# Shaping a minibinder against a TY-Chap domain protein

The target was a TY-Chap central domain-containing protein from Cyanophyceae, possibly represented here by a single domain.

Target sequence: MKFKTSAQQICYDKIEPWVADICKDQYIPPSNLPIFIVPVGSATAMIEVLPWGETESVISAWSYVVTGADITPELMRFLLEQNFDLQFGAFSLDKDGDIRFQASLVGSSCDKNELETSVNAVLKVADDYDDRIIETWGGKRASDRLA

Starting minibinder, 77 residues: GIDIEEIIEYFRENVKDITEEQLEKIEDILKEYAEEDTRPSASQLAEEFAKEVGKFLGDDDKSVVMAMGYYMMISAR

The two are predicted to dock like this:
Amino acid sequence: MKFKTSAQQICYDKIEPWVADICKDQYIPPSNLPIFIVPVGSATAMIEVLPWGETESVISAWSYVVTGADITPELMRFLLEQNFDLQFGAFSLDKDGDIRFQASLVGSSCDKNELETSVNAVLKVADDYDDRIIETWGGKRASDRLA
Amino acid sequence: GIDIEEIIEYFRENVKDITEEQLEKIEDILKEYAEEDTRPSASQLAEEFAKEVGKFLGDDDKSVVMAMGYYMMISAR
């Protein structure tokens, strides 16, 4: 089942035309996952719609940053220090050690400008940090991984 | 899991002037990956897919191929 709550589905349906405008209709809306996979220029954003209780939703806009980096205590500290300094969003690690950057938006209050601005900002931060991470800890830019 | 028909329709709709021969090649690649897979991870599968499909699609279609690679990675989780 794609959606756990009606609030989640309402948000997903609300933002879908806005997502289409961001990528000129080239997004992927998987039939079984509450996510949009969104090509933006040479980058790819993911826009997930998650449940938050019965009546709300969270929009998680995120991108991969670096894959295959050496996940040392020093890298983890660097990412946490950047999270403190950044105006919004956060770096995180997934199960495979891939570095992501993500921002969360409240679904019911999100409008088109907020979504578009947030997606572009996530991609900008991912691009601003990828070479810095690679220089010290190795790995590949997310944009180069599938090229 | 990965839905091969969904992927083929995505390429049909989003890659200008894609030929049926190219779609058949993409389908064959996906069918091979869908068998009992010796690949160690979804990431390696997506990387191999993007590499093989990129050999016969042009530079204008790289964003579509990359988005599909991420679809494959996310769908396997």
């Amino acid at each position: 089942m794609k959606f756990k709550t009606s609030a989640q589905q309402i948000c997903y349906d609300k933002i879908e035309p806005w997502v289409a405008d961001i990528c000129k209709d080239q997004y992927i809306p998987p039939s079984n996952l509450p996510i949009f996979i969104v090509p933006v220029g040479s980058a790819t954003a993911m826009i997930e719609v998650l449940p938050w209780g019965e009546t709300e939703s969270v929009i998680s806009a995120w991108s991969y940053v670096v894959t295959g980096a050496d996940i040392t205590p020093e890298l983890m500290r660097f990412l946490l220090e950047q999270n403190f300094d950044l105006q919004f969003g956060a770096f995180s690690l997934d199960k495979d050690g891939d570095i992501r950057f993500q921002a969360s938006l409240v679904g019911s209050s999100c409008d088109k400008n907020e979504l578009e601005t947030s997606v572009n900002a996530v991609l900008k931060v991912a691009d601003d940090y990828d070479d810095r991470i690679i220089e010290t800890w190795g790995g590949k830019r997310a944009s180069d991984r599938l090229a | 899991g990965i839905d091969i028909e969904e992927i083929i329709e995505y390429f049909r709709e989003n890659v200008k002037d894609i030929t049926e021969e190219q779609l058949e090649k993409i389908e064959d690649i996906l069918k091979e990956y869908a068998e009992e897979d010796t690949r160690p991870s979804a990431s390696q599968l997506a990387e191999e897919f993007a590499k093989e499909v990129g050999k016969f699609l042009g530079d204008d279609d790289k964003s579509v191929v990359m988005a599909m690679g991420y679809y494959m990675m996310i769908s396997a989780r």

The target's site included nonpolar strand residues such as Ile37, Met46 and Trp62, neighbouring loops, and a helix bearing Arg145 and Leu146. Nothing was made or assayed: all structures and binding outcomes were computed. Throughout, substituted residues belong to the binder, and the partners they touched belong to the target.

## Candidate 1

The substitutions were asparagine 14 to aspartate, serine 63 to proline and isoleucine 74 to glutamine. Asn14 and Ser63 had only grazed the target, whereas Ile74, in helix 4, had nestled against Ile35, Ile37, Met46 and Trp62.

Predicted binding was far weaker than for the start, and no reliable placement emerged. Glutamine probably suited that greasy patch poorly, and proline may have distorted helix 4.

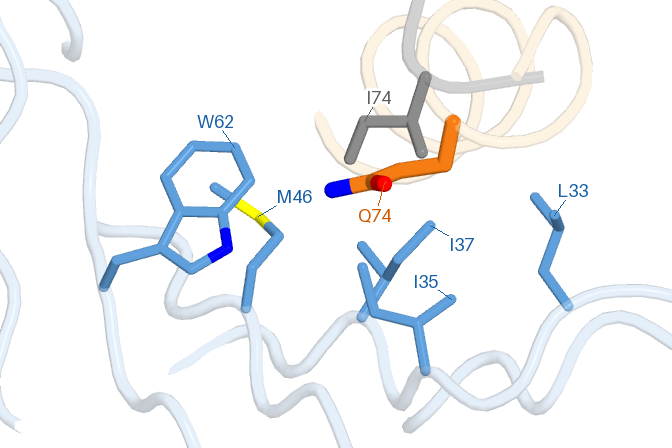
Isoleucine 74 to glutamine, overlaid on the earlier pose near target Ile35, Ile37, Met46 and Trp62, with the old side chain gray, the new orange and the target's residues blue. Throughout, dashed lines are the polar contacts of just the one model drawn; a bond that most other predictions lack is treated as absent in the text.

## Candidate 2

This candidate combined glycine 1 to tyrosine, alanine 50 to proline and methionine 66 to tyrosine. Gly1 had brushed Asn32, Ala50 had rested on Leu146, and Met66 on Ser143 and Leu146.

It ranked far below the start and could not be placed confidently. Proline within helix 3, or a rigid ring beside Leu146, may have spoiled the fit.

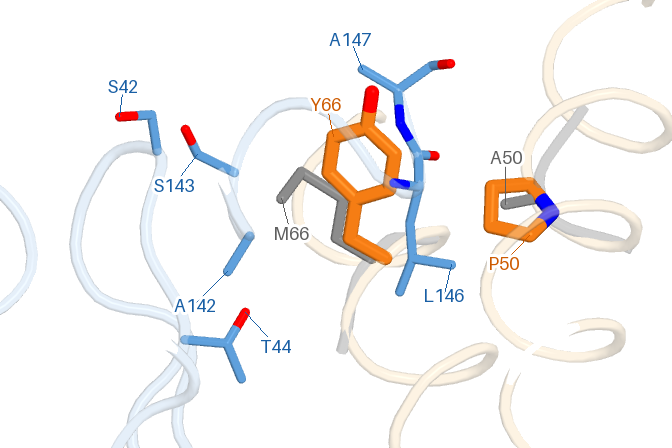
Methionine 66 to tyrosine and alanine 50 to proline, overlaid on the earlier pose near target Ser143 and Leu146.

## Candidate 3

Two small residues grew: alanine 50 to valine and alanine 67 to leucine. They had touched Leu146 and Pro39, respectively.

Predicted binding was weaker than for the start. Leu67 reached Ile28 and Ile37, but Val50 scarcely met Leu146. The binder shifted and lost hydrogen bonds to Gln26, Ser31 and Arg145, perhaps to accommodate the added bulk.

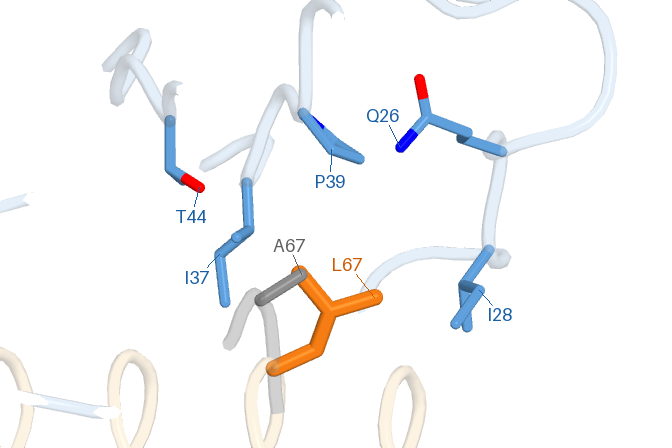
Alanine 67 to leucine, with target Ile28, Ile37 and Pro39.

## Candidate 4

Next came tyrosine 10 to asparagine, glutamate 13 to arginine and methionine 66 to isoleucine. In helix 1, Tyr10 had touched Ile28 and hydrogen-bonded to the Gln26 backbone, while Glu13 had lacked a steady partner. Met66 had lain against Ser143 and Leu146.

Predicted binding was far stronger, making this the best design so far. Asn10 still touched Ile28, Ile66 met Leu146 and Ala147, and Arg13 lay against Tyr27 while hydrogen-bonding to the Asp25 and Tyr27 backbones. Unlike glutamate, arginine can donate hydrogen bonds to carbonyls, a plausible benefit, though no substitution was isolated.

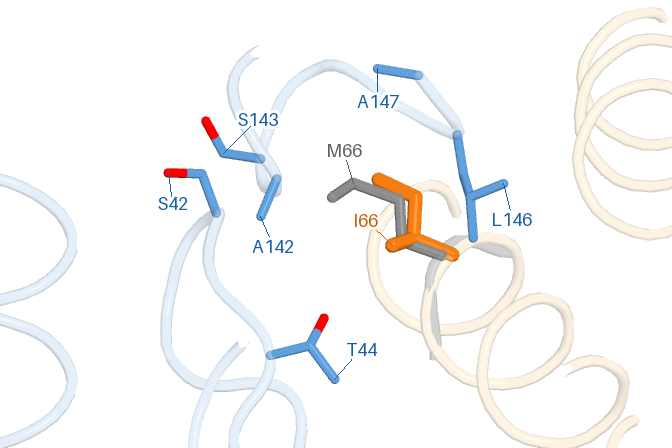
Methionine 66 to isoleucine, with target Ser143, Leu146 and Ala147.

## Candidate 5

The changes were glutamate 27 to arginine, serine 63 to glutamine and arginine 77 to glutamine. Glu27 had lacked lasting contacts, and Ser63 had skimmed Gln26, Pro39 and Gly41. Terminal Arg77 had formed salt bridges with Asp94 and Asp96, close to the like-charged Arg100.

The candidate ranked far below candidate 4. Gln63 touched Pro39, Gln77 hydrogen-bonded to Lys95, and Arg27 found no partner. Binder Tyr71 lost Ile37, but the contacts did not clearly explain so large a fall.

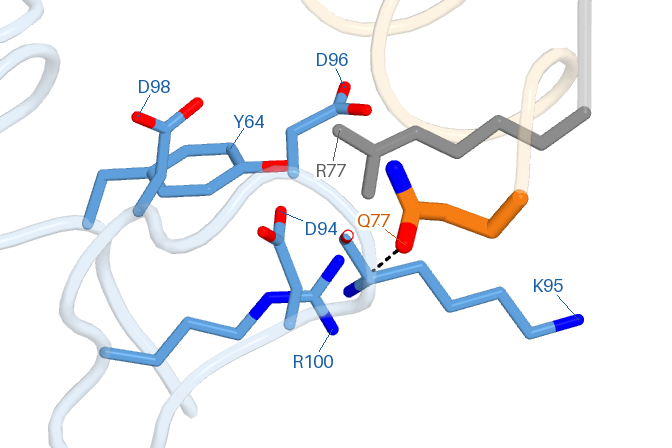
Arginine 77 to glutamine, with target Asp94, Lys95, Asp96 and Arg100.

## Candidate 6

Alanine 46 to proline accompanied isoleucine 74 to glutamine. Ala46 had grazed Leu146, and Ile74 had covered the nonpolar strand patch.

Against candidate 4, predicted binding was much weaker. Gln74 kept only Ile35, Pro46 had no steady contact, and binder Glu47 lost its salt bridge to Arg145. Lost hydrophobic packing and a disturbed helix 3 were both plausible causes.

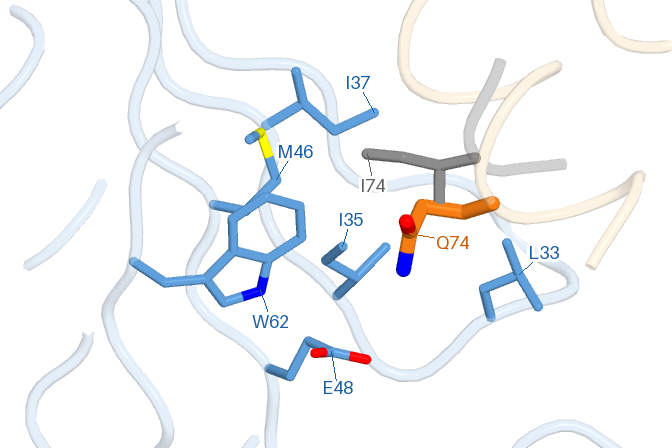
Isoleucine 74 to glutamine, with target Ile35, Ile37, Met46 and Trp62.

## Candidate 7

Two charged residues became aromatic: arginine 13 to tyrosine and glutamate 47 to tyrosine. Arg13 had held the Asp25 and Tyr27 backbones, and Glu47 had paired with Arg145.

This ranked far lower than candidate 4. Tyr13 made no lasting contact, while Tyr47 leaned on Arg145 and hydrogen-bonded to Lys140. That apparently could not replace the loop hydrogen bonds and the charge pair.

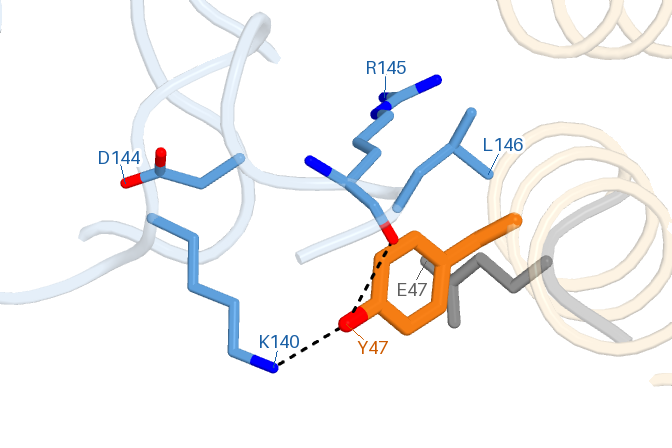
Glutamate 47 to tyrosine, with target Lys140 and Arg145.

## Candidate 8

Here the substitutions were glutamate 6 to alanine and alanine 50 to serine. Glu6 had touched Pro30 and hydrogen-bonded to Ser31, and Ala50 had rested on Leu146.

Predicted binding was weaker than for candidate 4. Ser50 hydrogen-bonded to the Leu146 backbone, but Ala6 merely brushed Asn32. Losing the polar link to Ser31 may have outweighed the new bond.

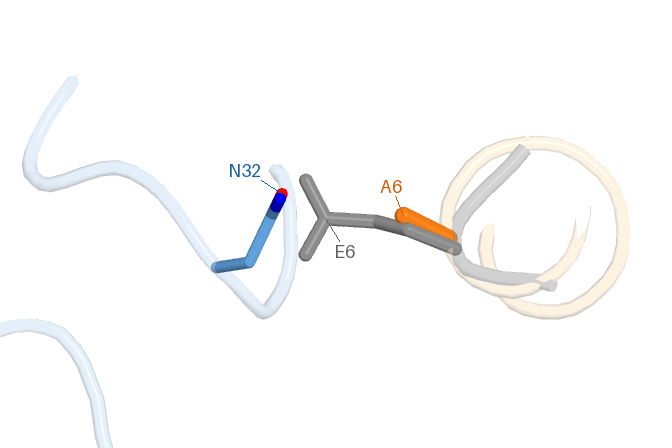
Glutamate 6 to alanine near target Asn32, with the old binder overlaid on the new pose.

## Candidate 9

Helix 4 received lysine 62 to valine and glycine 69 to phenylalanine. Lys62 had contacted Ala147, and Gly69 had just reached Leu146.

The result ranked far below candidate 4. Val62 only skimmed Leu146, and Phe69 settled on Arg145, against which binder Glu47 no longer packed. The ring may have crowded that corner.

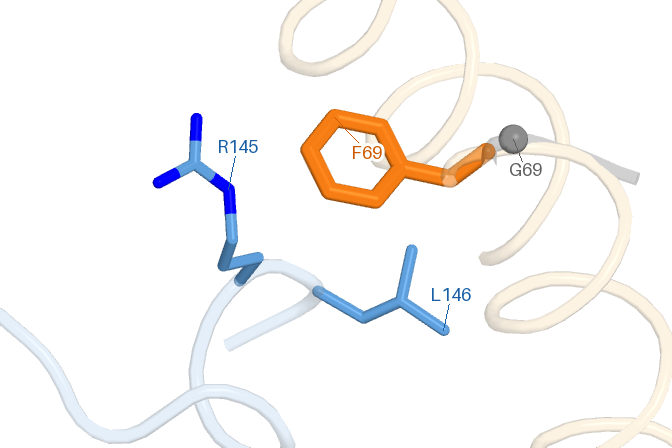
Glycine 69 to phenylalanine, with target Arg145 and Leu146.

## Candidate 10

This candidate carried glutamate 6 to aspartate, arginine 13 to methionine and alanine 50 to proline. Glu6 had engaged Pro30 and Ser31, Arg13 had held Asp25 and Tyr27, and Ala50 had touched Leu146.

It ranked lower than candidate 4. Asp6 kept a hydrogen bond to Ser31, but Met13 and Pro50 had no steady partners, making them the likelier liabilities.

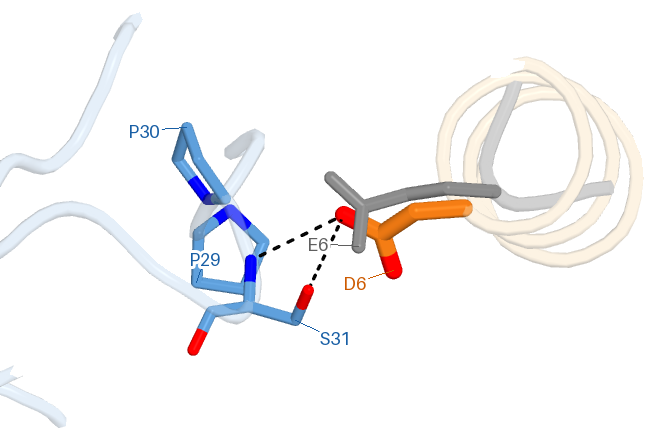
Glutamate 6 to aspartate, with target Pro30 and Ser31.

## Candidate 11

Arginine 13 to asparagine was paired with methionine 68 to leucine. Arg13 had bonded to Asp25 and Tyr27, and Met68 had touched Ile28.

Predicted binding fell far below that of candidate 4. Leu68 retained Ile28, whereas Asn13 lost the loop, suggesting that a hydrogen-bond donor here also needed length.

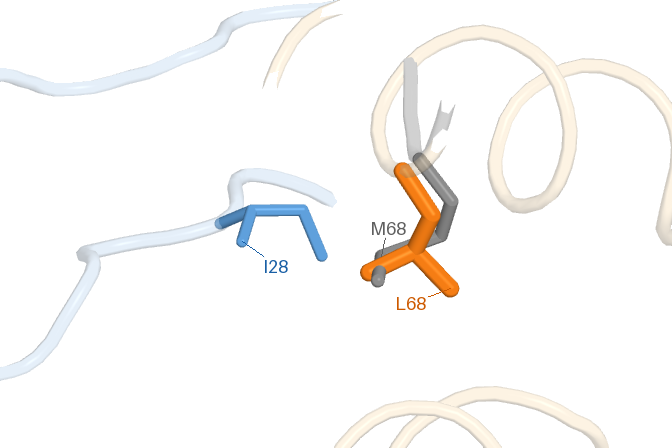
Methionine 68 to leucine, with target Ile28.

## Candidate 12

The substitutions were asparagine 10 to tyrosine and alanine 50 to methionine, at positions that had touched Ile28 and Leu146, respectively.

Compared with candidate 4, this ranked far lower. Tyr10 regained its Gln26 backbone bond and Met50 met Leu146, but binder Glu47 lost its salt bridge, and contacts with target Ala147 vanished. A larger residue 50 may have unsettled the fit against the target's helix.

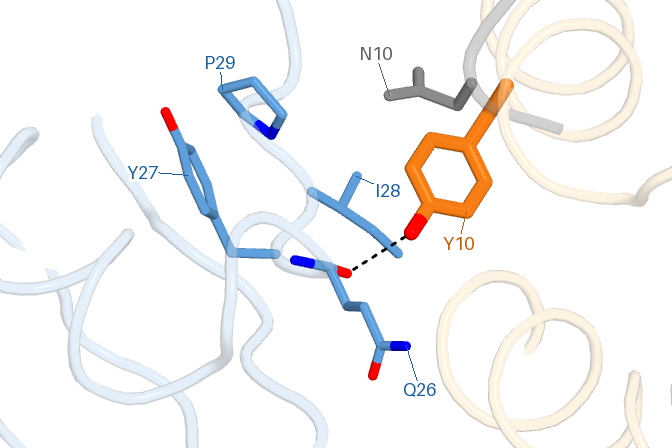
Asparagine 10 to tyrosine, with target Gln26 and Ile28.

## Candidate 13

Three substitutions fell in helix 4: lysine 62 to isoleucine, alanine 67 to leucine and tyrosine 70 to tryptophan. Lys62 had touched Ala147, and Ala67 had touched Pro39. Tyr70 had sat among Thr44, Tyr64 and Leu146, hydrogen-bonding to the Ala142 backbone.

Predicted binding was much weaker than for candidate 4. Leu67 added Ile28 and Ile37, Trp70 hydrogen-bonded to Thr44 instead, and Ile62 lost contact. Binder Ala50 also left Leu146, so the larger ring may have wedged the surfaces apart.

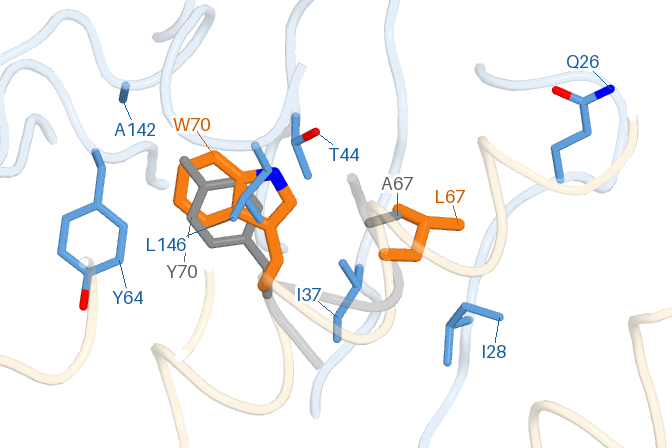
Tyrosine 70 to tryptophan and alanine 67 to leucine, with target Ile28, Ile37, Thr44 and Tyr64.

## Candidate 14

Glutamate 6 to aspartate was combined with arginine 77 to glutamine. Glu6 had engaged Pro30 and Ser31, and Arg77 had bridged Asp94 and Asp96 beside Arg100.

This ranked higher than candidate 4 and became the best design so far. Asp6 and binder Asp3 both hydrogen-bonded to Ser31, while Gln77 only grazed Lys95. A better hold on the loop or less repulsion from Arg100 may have helped. Both substitutions had appeared in lower-ranked candidates, so their companions probably mattered.

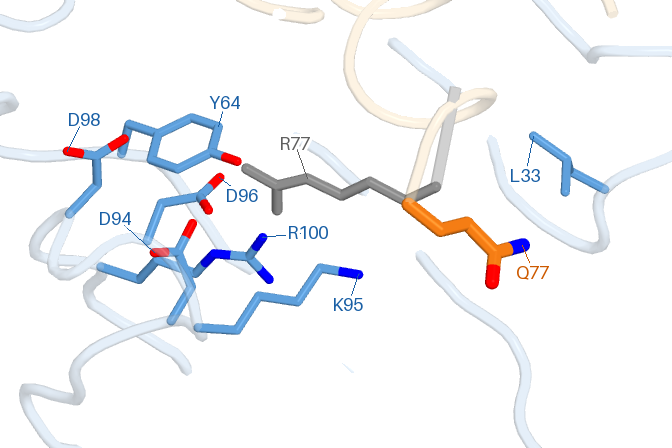
Arginine 77 to glutamine, with target Asp94, Lys95, Asp96 and Arg100.

## Candidate 15

The changes were aspartate 6 to glutamate, arginine 13 to lysine and tyrosine 71 to phenylalanine. Asp6 had bonded to Ser31, and Arg13 to Asp25 and Tyr27. Tyr71 had lain against Ile28, Pro30 and Ile37.

Predicted binding was far weaker than for candidate 14. Glu6 lost the bond to the Ser31 side chain, Lys13 merely brushed Pro29, and Phe71 lost Ile28. Positive charge alone seemed unable to replace arginine's branched hydrogen-bonding group.

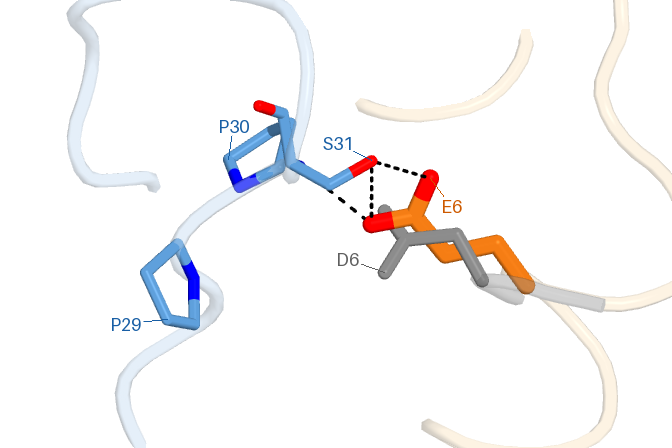
Aspartate 6 to glutamate, with target Pro30 and Ser31.

## Candidate 16

This candidate combined asparagine 14 to leucine, serine 63 to glutamine and alanine 67 to methionine. Asn14 had hydrogen-bonded to Gln26 and Tyr27. Ser63 had bonded to Gln26 and, like Ala67, touched Pro39.

Predicted binding was stronger than for candidate 14, and all three substitutions were kept. Leu14 lay against Gln26 and Ile28, Gln63 hydrogen-bonded to the Gly41 and Ala43 backbones, and Met67 spanned Ile28, Ile37 and Pro39. Flexible methionine may have fitted more easily than branched leucine had, though neither was tried alone.

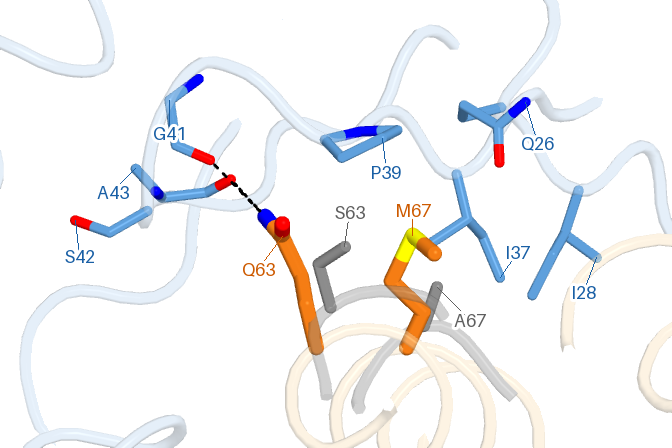
Serine 63 to glutamine and alanine 67 to methionine, with target Ile28, Ile37, Pro39, Gly41 and Ala43.

## What this target wanted from a binder

Candidate 16 was the best overall and ranked far above the start, having also inherited the substitutions of candidates 4 and 14.

Final sequence: GIDIEDIIENFRRLVKDITEEQLEKIEDILKEYAEEDTRPSASQLAEEFAKEVGKFLGDDDKQVVIMMGYYMMISAQ

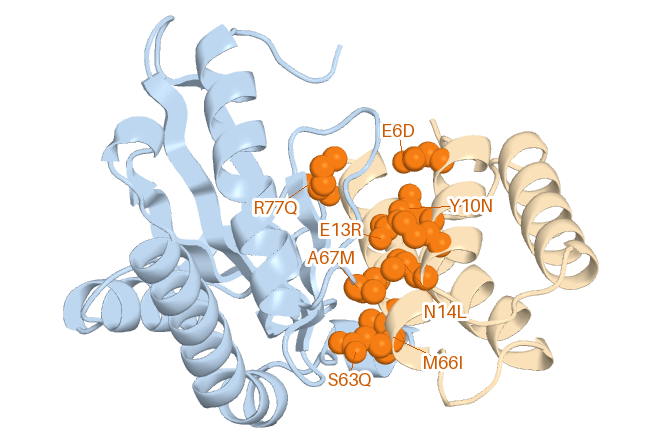
The final complex, with the target pale blue, the binder pale orange and side chains that differ from the start as orange spheres.

The predictions favored a hydrophobic face on binder helix 4: Ile74 on the strand patch, Met67 and Tyr71 over target Ile28 and Ile37, and Ile66 and Tyr70 beside target Leu146. Binder Leu14 extended that packing.

Around this core they favored polar binder side chains of suitable reach: a short acid at 6 for Ser31, arginine at 13 and glutamine at 63 for exposed target backbone, glutamate at 47 beside Arg145, and neutral glutamine at 77.

Candidates ranked lower whenever they replaced binder Arg13, enlarged Ala50, put glutamine at 74 or introduced proline into a helix. Because substitutions always came in groups, these recurring patterns were firmer guides to what to avoid than any single comparison.